A minibinder against a MarR family transcriptional regulator

Arginine is the signature residue of this site, recurring along the helices of the target, a DNA-binding MarR family transcriptional regulator from Actinomycetes. The starting binder has 63 residues and two helices. All structures and changes in binding described here come from computation, and none from experiment.

Target sequence: MPENRTRAAVRAWESVFRLQATLLRAFAAQDVWSGLSVREYDVLYTLARCGGRSRLGELSEEVYLPQPSLSRLVDRLAAQGLLTREPDPRDGRGVVVVLTDPGAARQREIGGRHAAGIARAFEALTPAELAELTRLCAKALRG

Starting binder: MPFSEDEFRELRILFSELHMLDQRMESVDKSGKYSDEERERLMQEIDDQIDEVERQINEVLLR

Computed backbone of the complex, before any changes:
Amino acid sequence: MPENRTRAAVRAWESVFRLQATLLRAFAAQDVWSGLSVREYDVLYTLARCGGRSRLGELSEEVYLPQPSLSRLVDRLAAQGLLTREPDPRDGRGVVVVLTDPGAARQREIGGRHAAGIARAFEALTPAELAELTRLCAKALRG
Amino acid sequence: MPFSEDEFRELRILFSELHMLDQRMESVDKSGKYSDEERERLMQEIDDQIDEVERQINEVLLR
């Protein structure tokens, strides 16, 4: 029945949202971010995953933020010594964002607490259930 | 501590506001009608609003 499927889809969406909100509460309570915003950490994490350097436009796509929003986060992180802005040597208009050694250390420290918090939050699920959750989310996202 | 239904509703609104503010930041950046100085002032105002929304999100999370 179409209405039955619709109600089930709404319940699934609400369950995902409630799970996300609950995890964010747990991370906040554990001080996982240690003075950084979630967005600031996401920039550091993403930059580390990209090998420690990324063009601003590419980083913008990877963190899902418009370039002006990202540029302002980058300025705040640079003021903390966690990254630098450098001119792109091959594009005079381009900016390359570079993770500093303190920024990389900061990302690893927070990343360890974040991973531990995730593990605790999901401890009621078996490895098979975690794999199925991952599979179902990927399936839904492909549409 | 479990969320109340009102707290879930607050979070939905706050996340929606962040998305809207990011869209406004992009719109101001791409607009041809502002001088560089006007553009920066507007983007700083939007950034201040983003900071306030993030503060409110964290406040709900820490209840």

At the outset, the binder's Phe3, Phe8 and Phe15 lie against the target helix carrying Phe17, Ala21 and Arg25. Its Asp22, Met25 and Glu26 meet the region around target Pro66 and Pro68, and acidic side chains on both helices pair with target arginines. Each design is made from, and compared with, the best so far, called the reference. Edited residues always belong to the binder.

Design 1. With leucine in place of Phe3 and tyrosine in place of Asp29, the ranking is essentially unchanged. Leu3 covers target Ala21, Thr22 and Arg25 as the phenyl ring did, and Tyr29 still rests on target Pro68. Binder Leu11 gains contact with target Phe17, while binder Met1 and Phe8 lose contacts with target Arg25 and Ala21, respectively. These shifts may offset one another, and the starting design remains the reference.

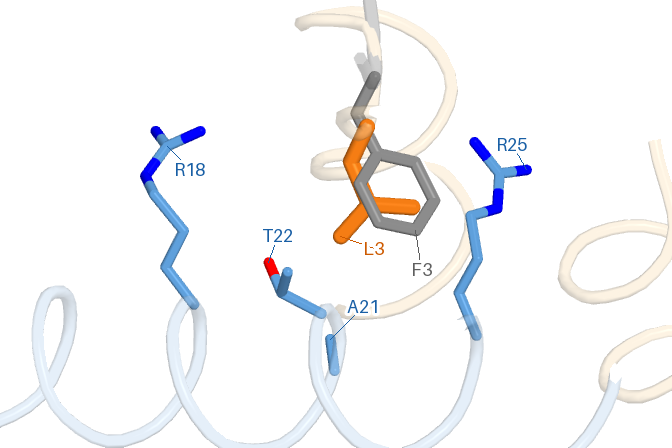
Leucine in place of Phe3 beside target Arg18, Ala21, Thr22 and Arg25, with the old side chain gray, the new one orange and target residues blue. Here and below, any dashes link polar atoms that lie close in one sampled model; the text follows the consensus of the predictions, so the two can differ.

Design 2. Leucine in place of Glu5 is predicted to be harmful. The glutamate forms a salt bridge with target Arg18, which leucine only grazes. The cost could come from losing the charge pair or from putting a hydrophobic group beside a charged one, and this design cannot separate the two. The edit is dropped.

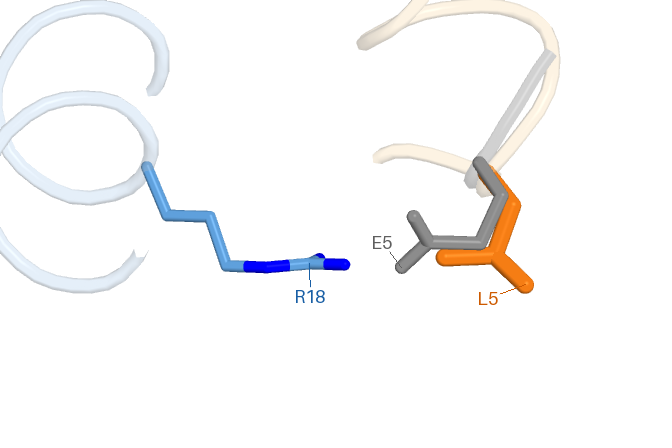
Leucine in place of Glu5, with target Arg18.

Design 3. Leucine in place of Asp47, with alanine in place of Arg63, ranks lower. In the reference, Asp47 lies against target Arg72 and pairs with its charge, whereas binder Arg63 hardly reaches target Arg25. Leucine offers the arginine no polar partner, a plausible cause, but the variant has no reliable pose in which to check this. Neither edit is kept.

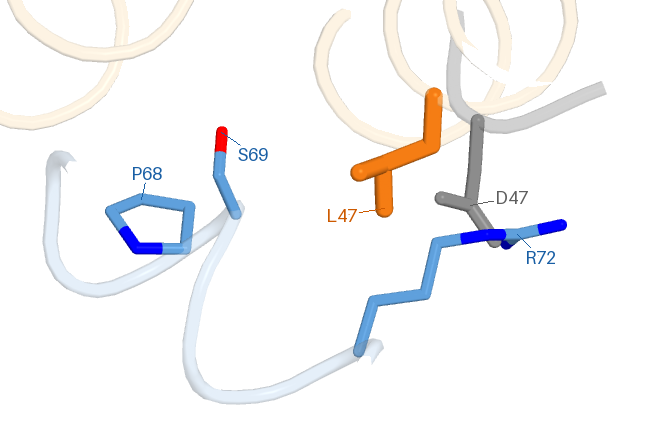
Leucine in place of Asp47, near target Pro68, Ser69 and Arg72.

Design 4. Asparagine in place of Asp22 and methionine in place of Glu54 together decrease predicted affinity sharply. Both acids form salt bridges with target Arg39, and Asp22 also touches target Pro66 and hydrogen-bonds to Ser69. The variant cannot be placed with confidence. Removing both negative charges around one arginine is a likely explanation, and the reference stands.

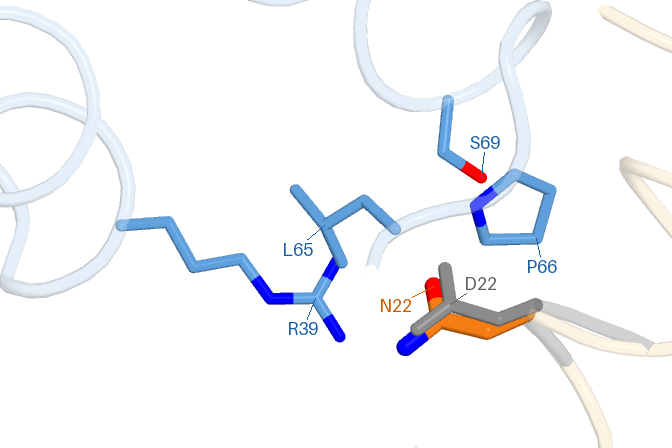
Asparagine in place of Asp22, overlaid on the reference pose, with target Arg39, Leu65, Pro66 and Ser69.

Design 5. Tyrosine in place of Phe3, phenylalanine in place of Arg12 and aspartate in place of Glu40 make the modelled interface deteriorate greatly. The original residues contact, in turn, the target's Ala21 to Arg25 patch, its Trp13 and Phe17, and its Arg72. The edits add a hydroxyl, remove a positive charge and shorten an acid. With no dependable pose, none can be singled out, and all are discarded.

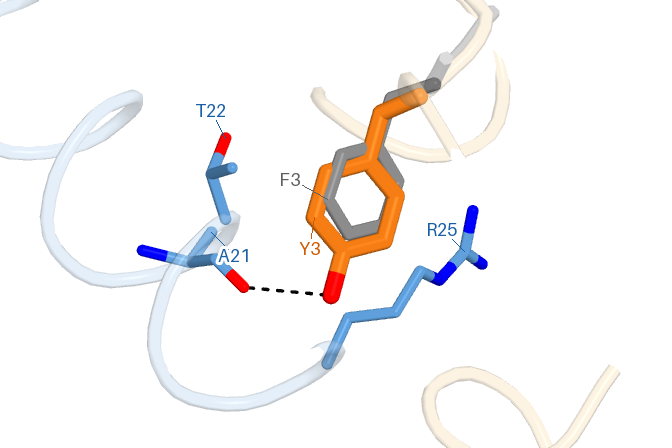
Tyrosine in place of Phe3, beside target Ala21, Thr22 and Arg25.

Design 6. Serine in place of Glu5 is predicted to be harmless, though it brings no gain. The salt bridge with target Arg18 disappears, and serine makes no lasting contact with the target. That bridge therefore seems dispensable, and the penalty in design 2 more likely reflects leucine itself, which may suit this polar setting poorly. The reference keeps Glu5.

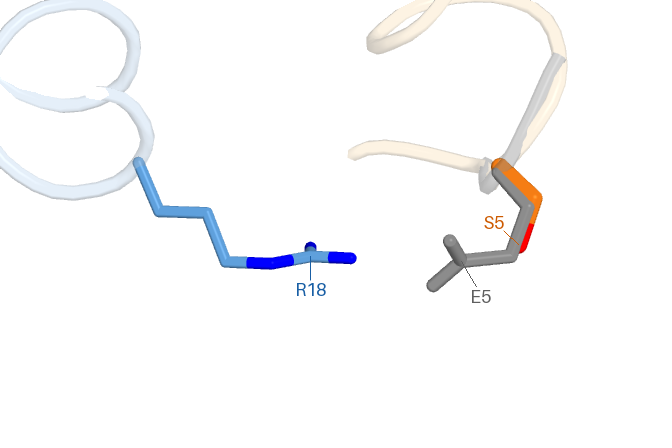
Serine in place of Glu5, with target Arg18.

Design 7. The binder with valine in place of Glu40 and glutamine in place of Glu54 ranks far lower. The two glutamates pair with target Arg72 and Arg39, respectively. Glutamine preserves length but not charge, and valine preserves neither. The new pose is uncertain, so weaker charge complementarity is only an inference. Both edits are rejected.

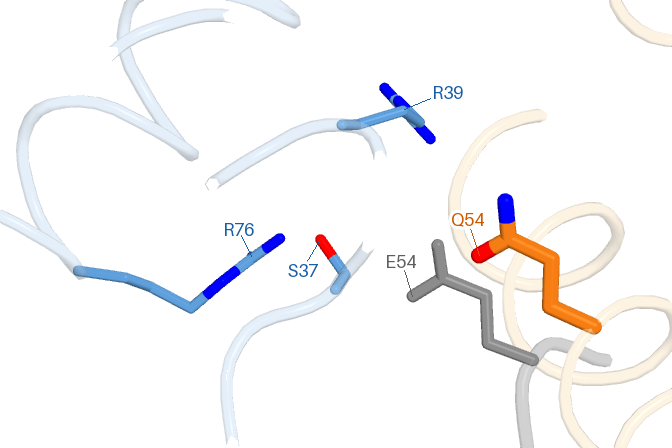
Glutamine in place of Glu54, near target Ser37, Arg39 and Arg76.

Design 8. With tyrosine in place of Phe3, lysine in place of Glu7 and asparagine in place of Glu54, predicted affinity decreases. In the reference, Phe3 and Glu7 both engage target Arg25, one by packing and one by charge, and Glu54 pairs with target Arg39. Lysine could repel the arginine that glutamate attracts, though no trustworthy pose emerges to show it. The reference is unchanged.

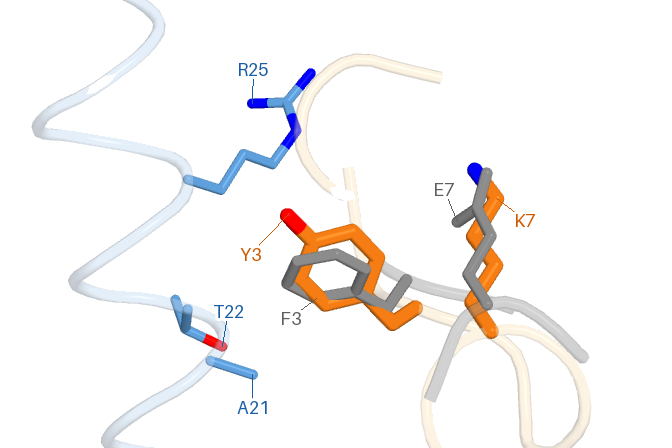
Tyrosine in place of Phe3 and lysine in place of Glu7, with target Ala21, Thr22 and Arg25.

Design 9. Glutamine in place of Glu7, tryptophan in place of Phe8 and tyrosine in place of Ile50 are predicted to be harmful as a set. Phe8 fits against target Phe17, Arg18 and Ala21, while Ile50 only brushes target Arg39. Larger rings may crowd these spots, and glutamine cannot reproduce the salt bridge to target Arg25. The pose is unresolved, and the set is dropped.

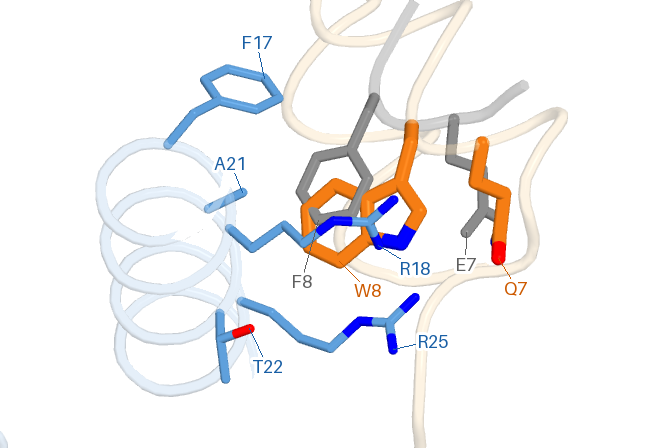
Tryptophan in place of Phe8 and glutamine in place of Glu7, with target Phe17, Arg18, Ala21, Thr22 and Arg25.

Design 10. Given valine in place of Arg12, aspartate in place of Leu18 and asparagine in place of Ile50, the modelled interface deteriorates. Arg12 lays its long side chain against target Trp13 and Phe17, a reach valine lacks. Leu18 and Ile50 scarcely meet target Arg39, so polar replacements might instead disturb the binder's own packing. Without a credible pose this remains conjecture, and nothing is retained.

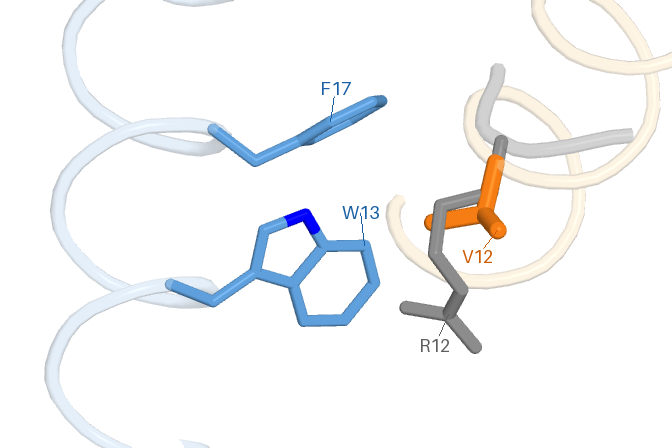
Valine in place of Arg12, beside target Trp13 and Phe17.

Design 11. Leucine in place of Asp29, glutamine in place of Glu40 and asparagine in place of Glu54 give a design that ranks lower. The three acids face target Pro68, Arg72 and Arg39, respectively. Losing their charges may matter on so basic a surface, but the variant's placement is too uncertain to say which counts most. The starting design is still the reference.

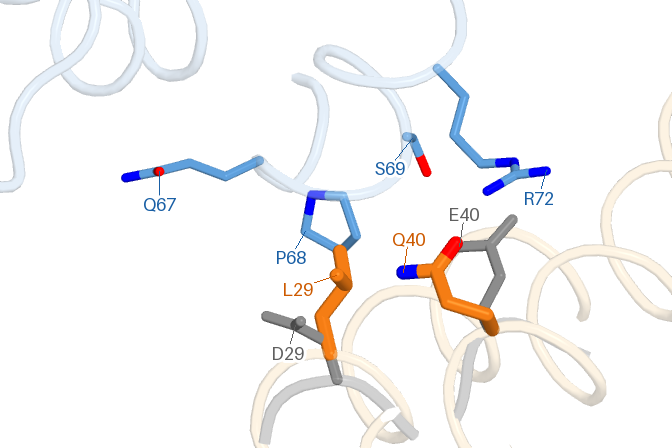
Leucine in place of Asp29 and glutamine in place of Glu40, overlaid on the reference pose, with target Gln67, Pro68, Ser69 and Arg72.

Design 12. With serine in place of Met1, aspartate in place of Glu26 and serine in place of Asp47, predicted affinity increases. Ser1 keeps the backbone hydrogen bond to target Arg25, and Asp26 stays against target Pro66. Ser47 hydrogen-bonds to target Arg72, whose salt bridge now comes from binder Asp51, while binder Glu40 and Gln44 let go of it. Binder Pro2 gains a backbone hydrogen bond to target Arg25, and binder Leu18 settles against target Arg39. The rearrangement at target Arg72 may help, though no edit is isolated. This becomes the reference.

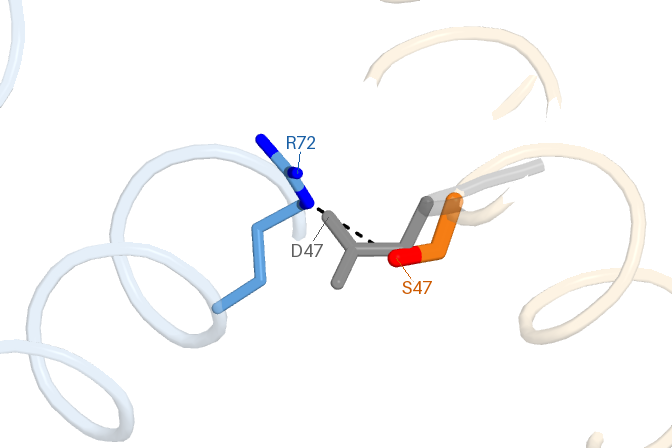
Serine in place of Asp47, with target Arg72.

Design 13. Glutamate in place of Val60 leaves the ranking about the same. Either residue hydrogen-bonds to target Arg25 through the backbone, which probably explains the tolerance. The added acid forms no salt bridge, and binder Ser1 loses its bond to the same arginine. Val60 stays.

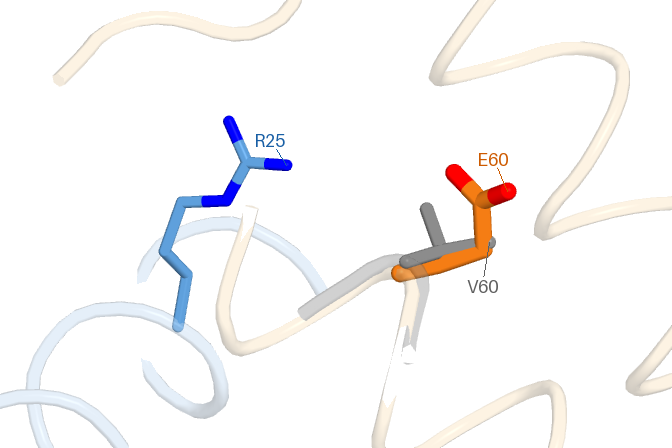
Glutamate in place of Val60, with target Arg25.

Design 14. Isoleucine in place of Asp26 is predicted to be harmful. It touches target Pro66 just as aspartate does, and the only contact lost is the distant backbone bond from binder Pro2 to target Arg25. The contacts explain little here, although an acid may suit the generally positive surface better. Asp26 is retained.

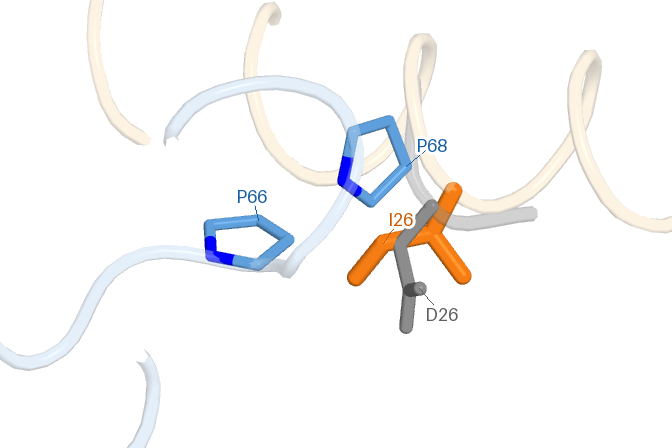
Isoleucine in place of Asp26, beside target Pro66 and Pro68.

Design 15. With proline in place of Phe3, the modelled interface improves. Proline keeps the contacts with target Thr22 and Arg25 but gives up Ala21. Binder Pro2 now lies against target Thr22, and binder Arg12 no longer sits close to the like-charged target Arg18, although the backbone bonds from binder Ser1 and Pro2 to target Arg25 are lost. Consecutive prolines may stiffen the terminal loop in a useful shape. This design is the new reference.

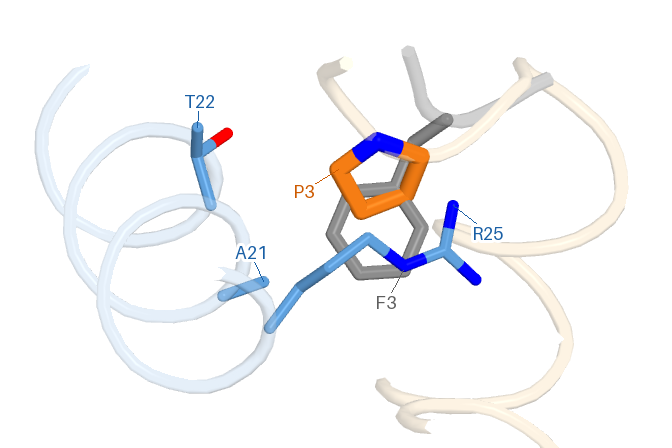
Proline in place of Phe3, beside target Ala21, Thr22 and Arg25.

Design 16. Lysine in place of Glu5, tryptophan in place of Leu11 and asparagine in place of Asp22 together rank far lower. Lysine puts a positive charge where target Arg18 had an acidic partner, and tryptophan adds bulk where leucine only skims target Phe17 and Ala21. Asparagine removes the charge that pairs with target Arg39, as in design 4. No firm pose distinguishes these possible causes, and none of the edits survives.

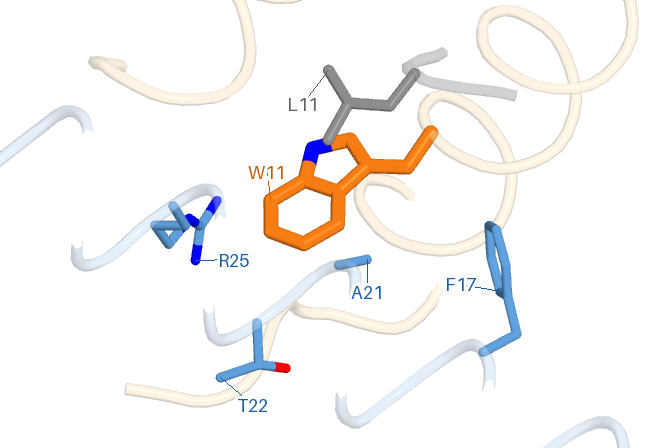
Tryptophan in place of Leu11, near target Phe17, Ala21, Thr22 and Arg25.

Design 17. Alanine in place of Glu7, tyrosine in place of Asp22 and serine in place of Asp26 cause a large decrease in predicted affinity. The edits remove the acids that pair with target Arg25 and Arg39 and the one beside target Pro66. Tyrosine may also be too large for the niche by target Ser69, though the pose is too doubtful to tell. The reference holds.

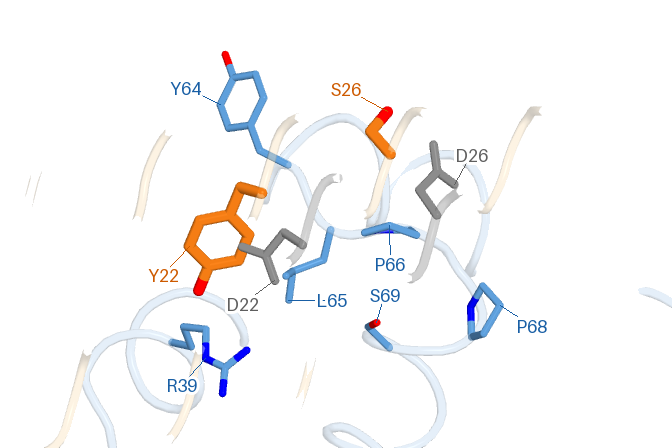
Tyrosine in place of Asp22 and serine in place of Asp26, with target Arg39, Pro66, Pro68 and Ser69.

Design 18. With phenylalanine in place of Met43 and lysine in place of Glu54, the modelled interface deteriorates severely. In this reference, Met43 rests on target Pro68 and Glu54 pairs with target Arg76. Reversing a charge among arginines is the more obvious suspect, but the rigid ring could contribute, and no convincing pose is found. Both edits are set aside.

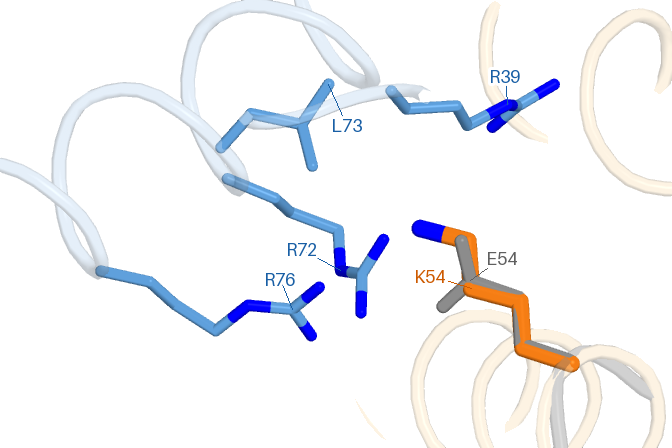
Lysine in place of Glu54, overlaid on the reference pose, with target Arg39, Arg72, Leu73 and Arg76.

Design 19. Arginine in place of Leu18, with leucine in place of Met25, is predicted to be helpful. Leu25 touches target Ser69 as well as Pro68, while binder Met43 leaves Pro68 and binder Glu54 parts from target Arg76. The new binder Arg18 still lies against target Arg39, despite their like charges. Nearby binder acids may temper that repulsion, and leucine may fit more snugly, but neither edit can be credited alone. Both are carried forward.

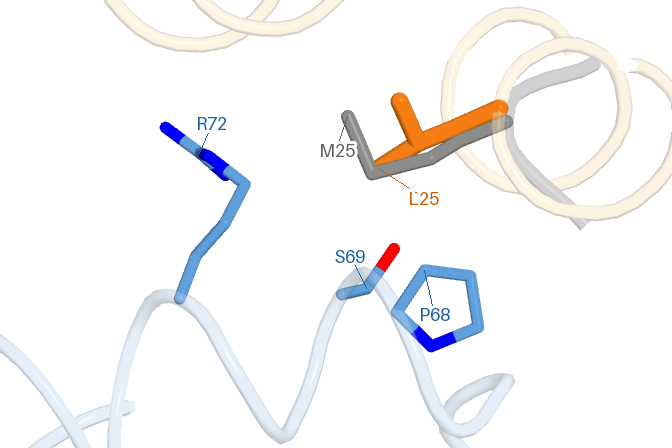
Leucine in place of Met25, beside target Pro68, Ser69 and Arg72.

Design 19 is the best overall. It ranks far higher than the start, has a confidently predicted interface, and carries Ser1, Pro3, Arg18, Leu25, Asp26 and Ser47.

Final binder: SPPSEDEFRELRILFSERHMLDQRLDSVDKSGKYSDEERERLMQEISDQIDEVERQINEVLLR

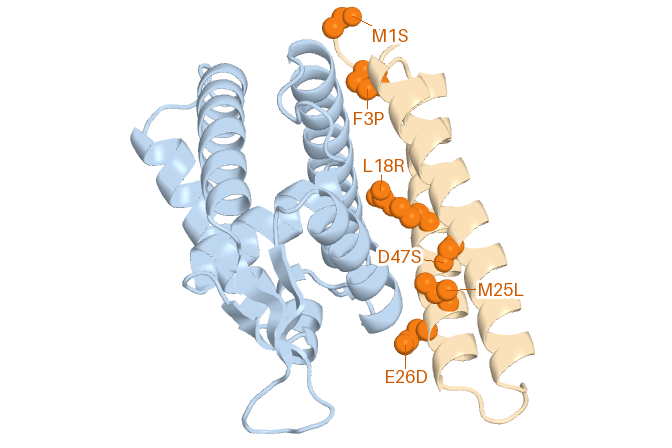
The final complex, with the target pale blue, the binder pale orange and side chains that differ from the start as orange spheres.

The predictions favor a binder that meets the target's arginines with acids. Binder Asp22 and Glu54 pair with target Arg39, Asp51 with target Arg72 and Arg76, and Glu7 with target Arg25. Every design that replaces Asp22, Glu54 or Glu7 ranks lower, although always with other edits present. Not every salt bridge appears necessary: serine is tolerated at binder position 5 and serves as a hydrogen-bonding partner for target Arg72 at position 47.

Between the charges, the models favor binder Phe8, Phe15 and the long Arg12 on target Phe17, proline at position 3 against target Thr22 and Arg25, and Leu25 and Asp26 around target Pro66 to Ser69. Binder Leu61 and Leu62 cover target Leu24, Arg25 and Ala28. The clearest things to avoid are leucine at binder position 5 and isoleucine at 26. On the weaker evidence of combined edits, the predictions also disfavor lysine at 5, 7 or 54 and tryptophan at 8 or 11.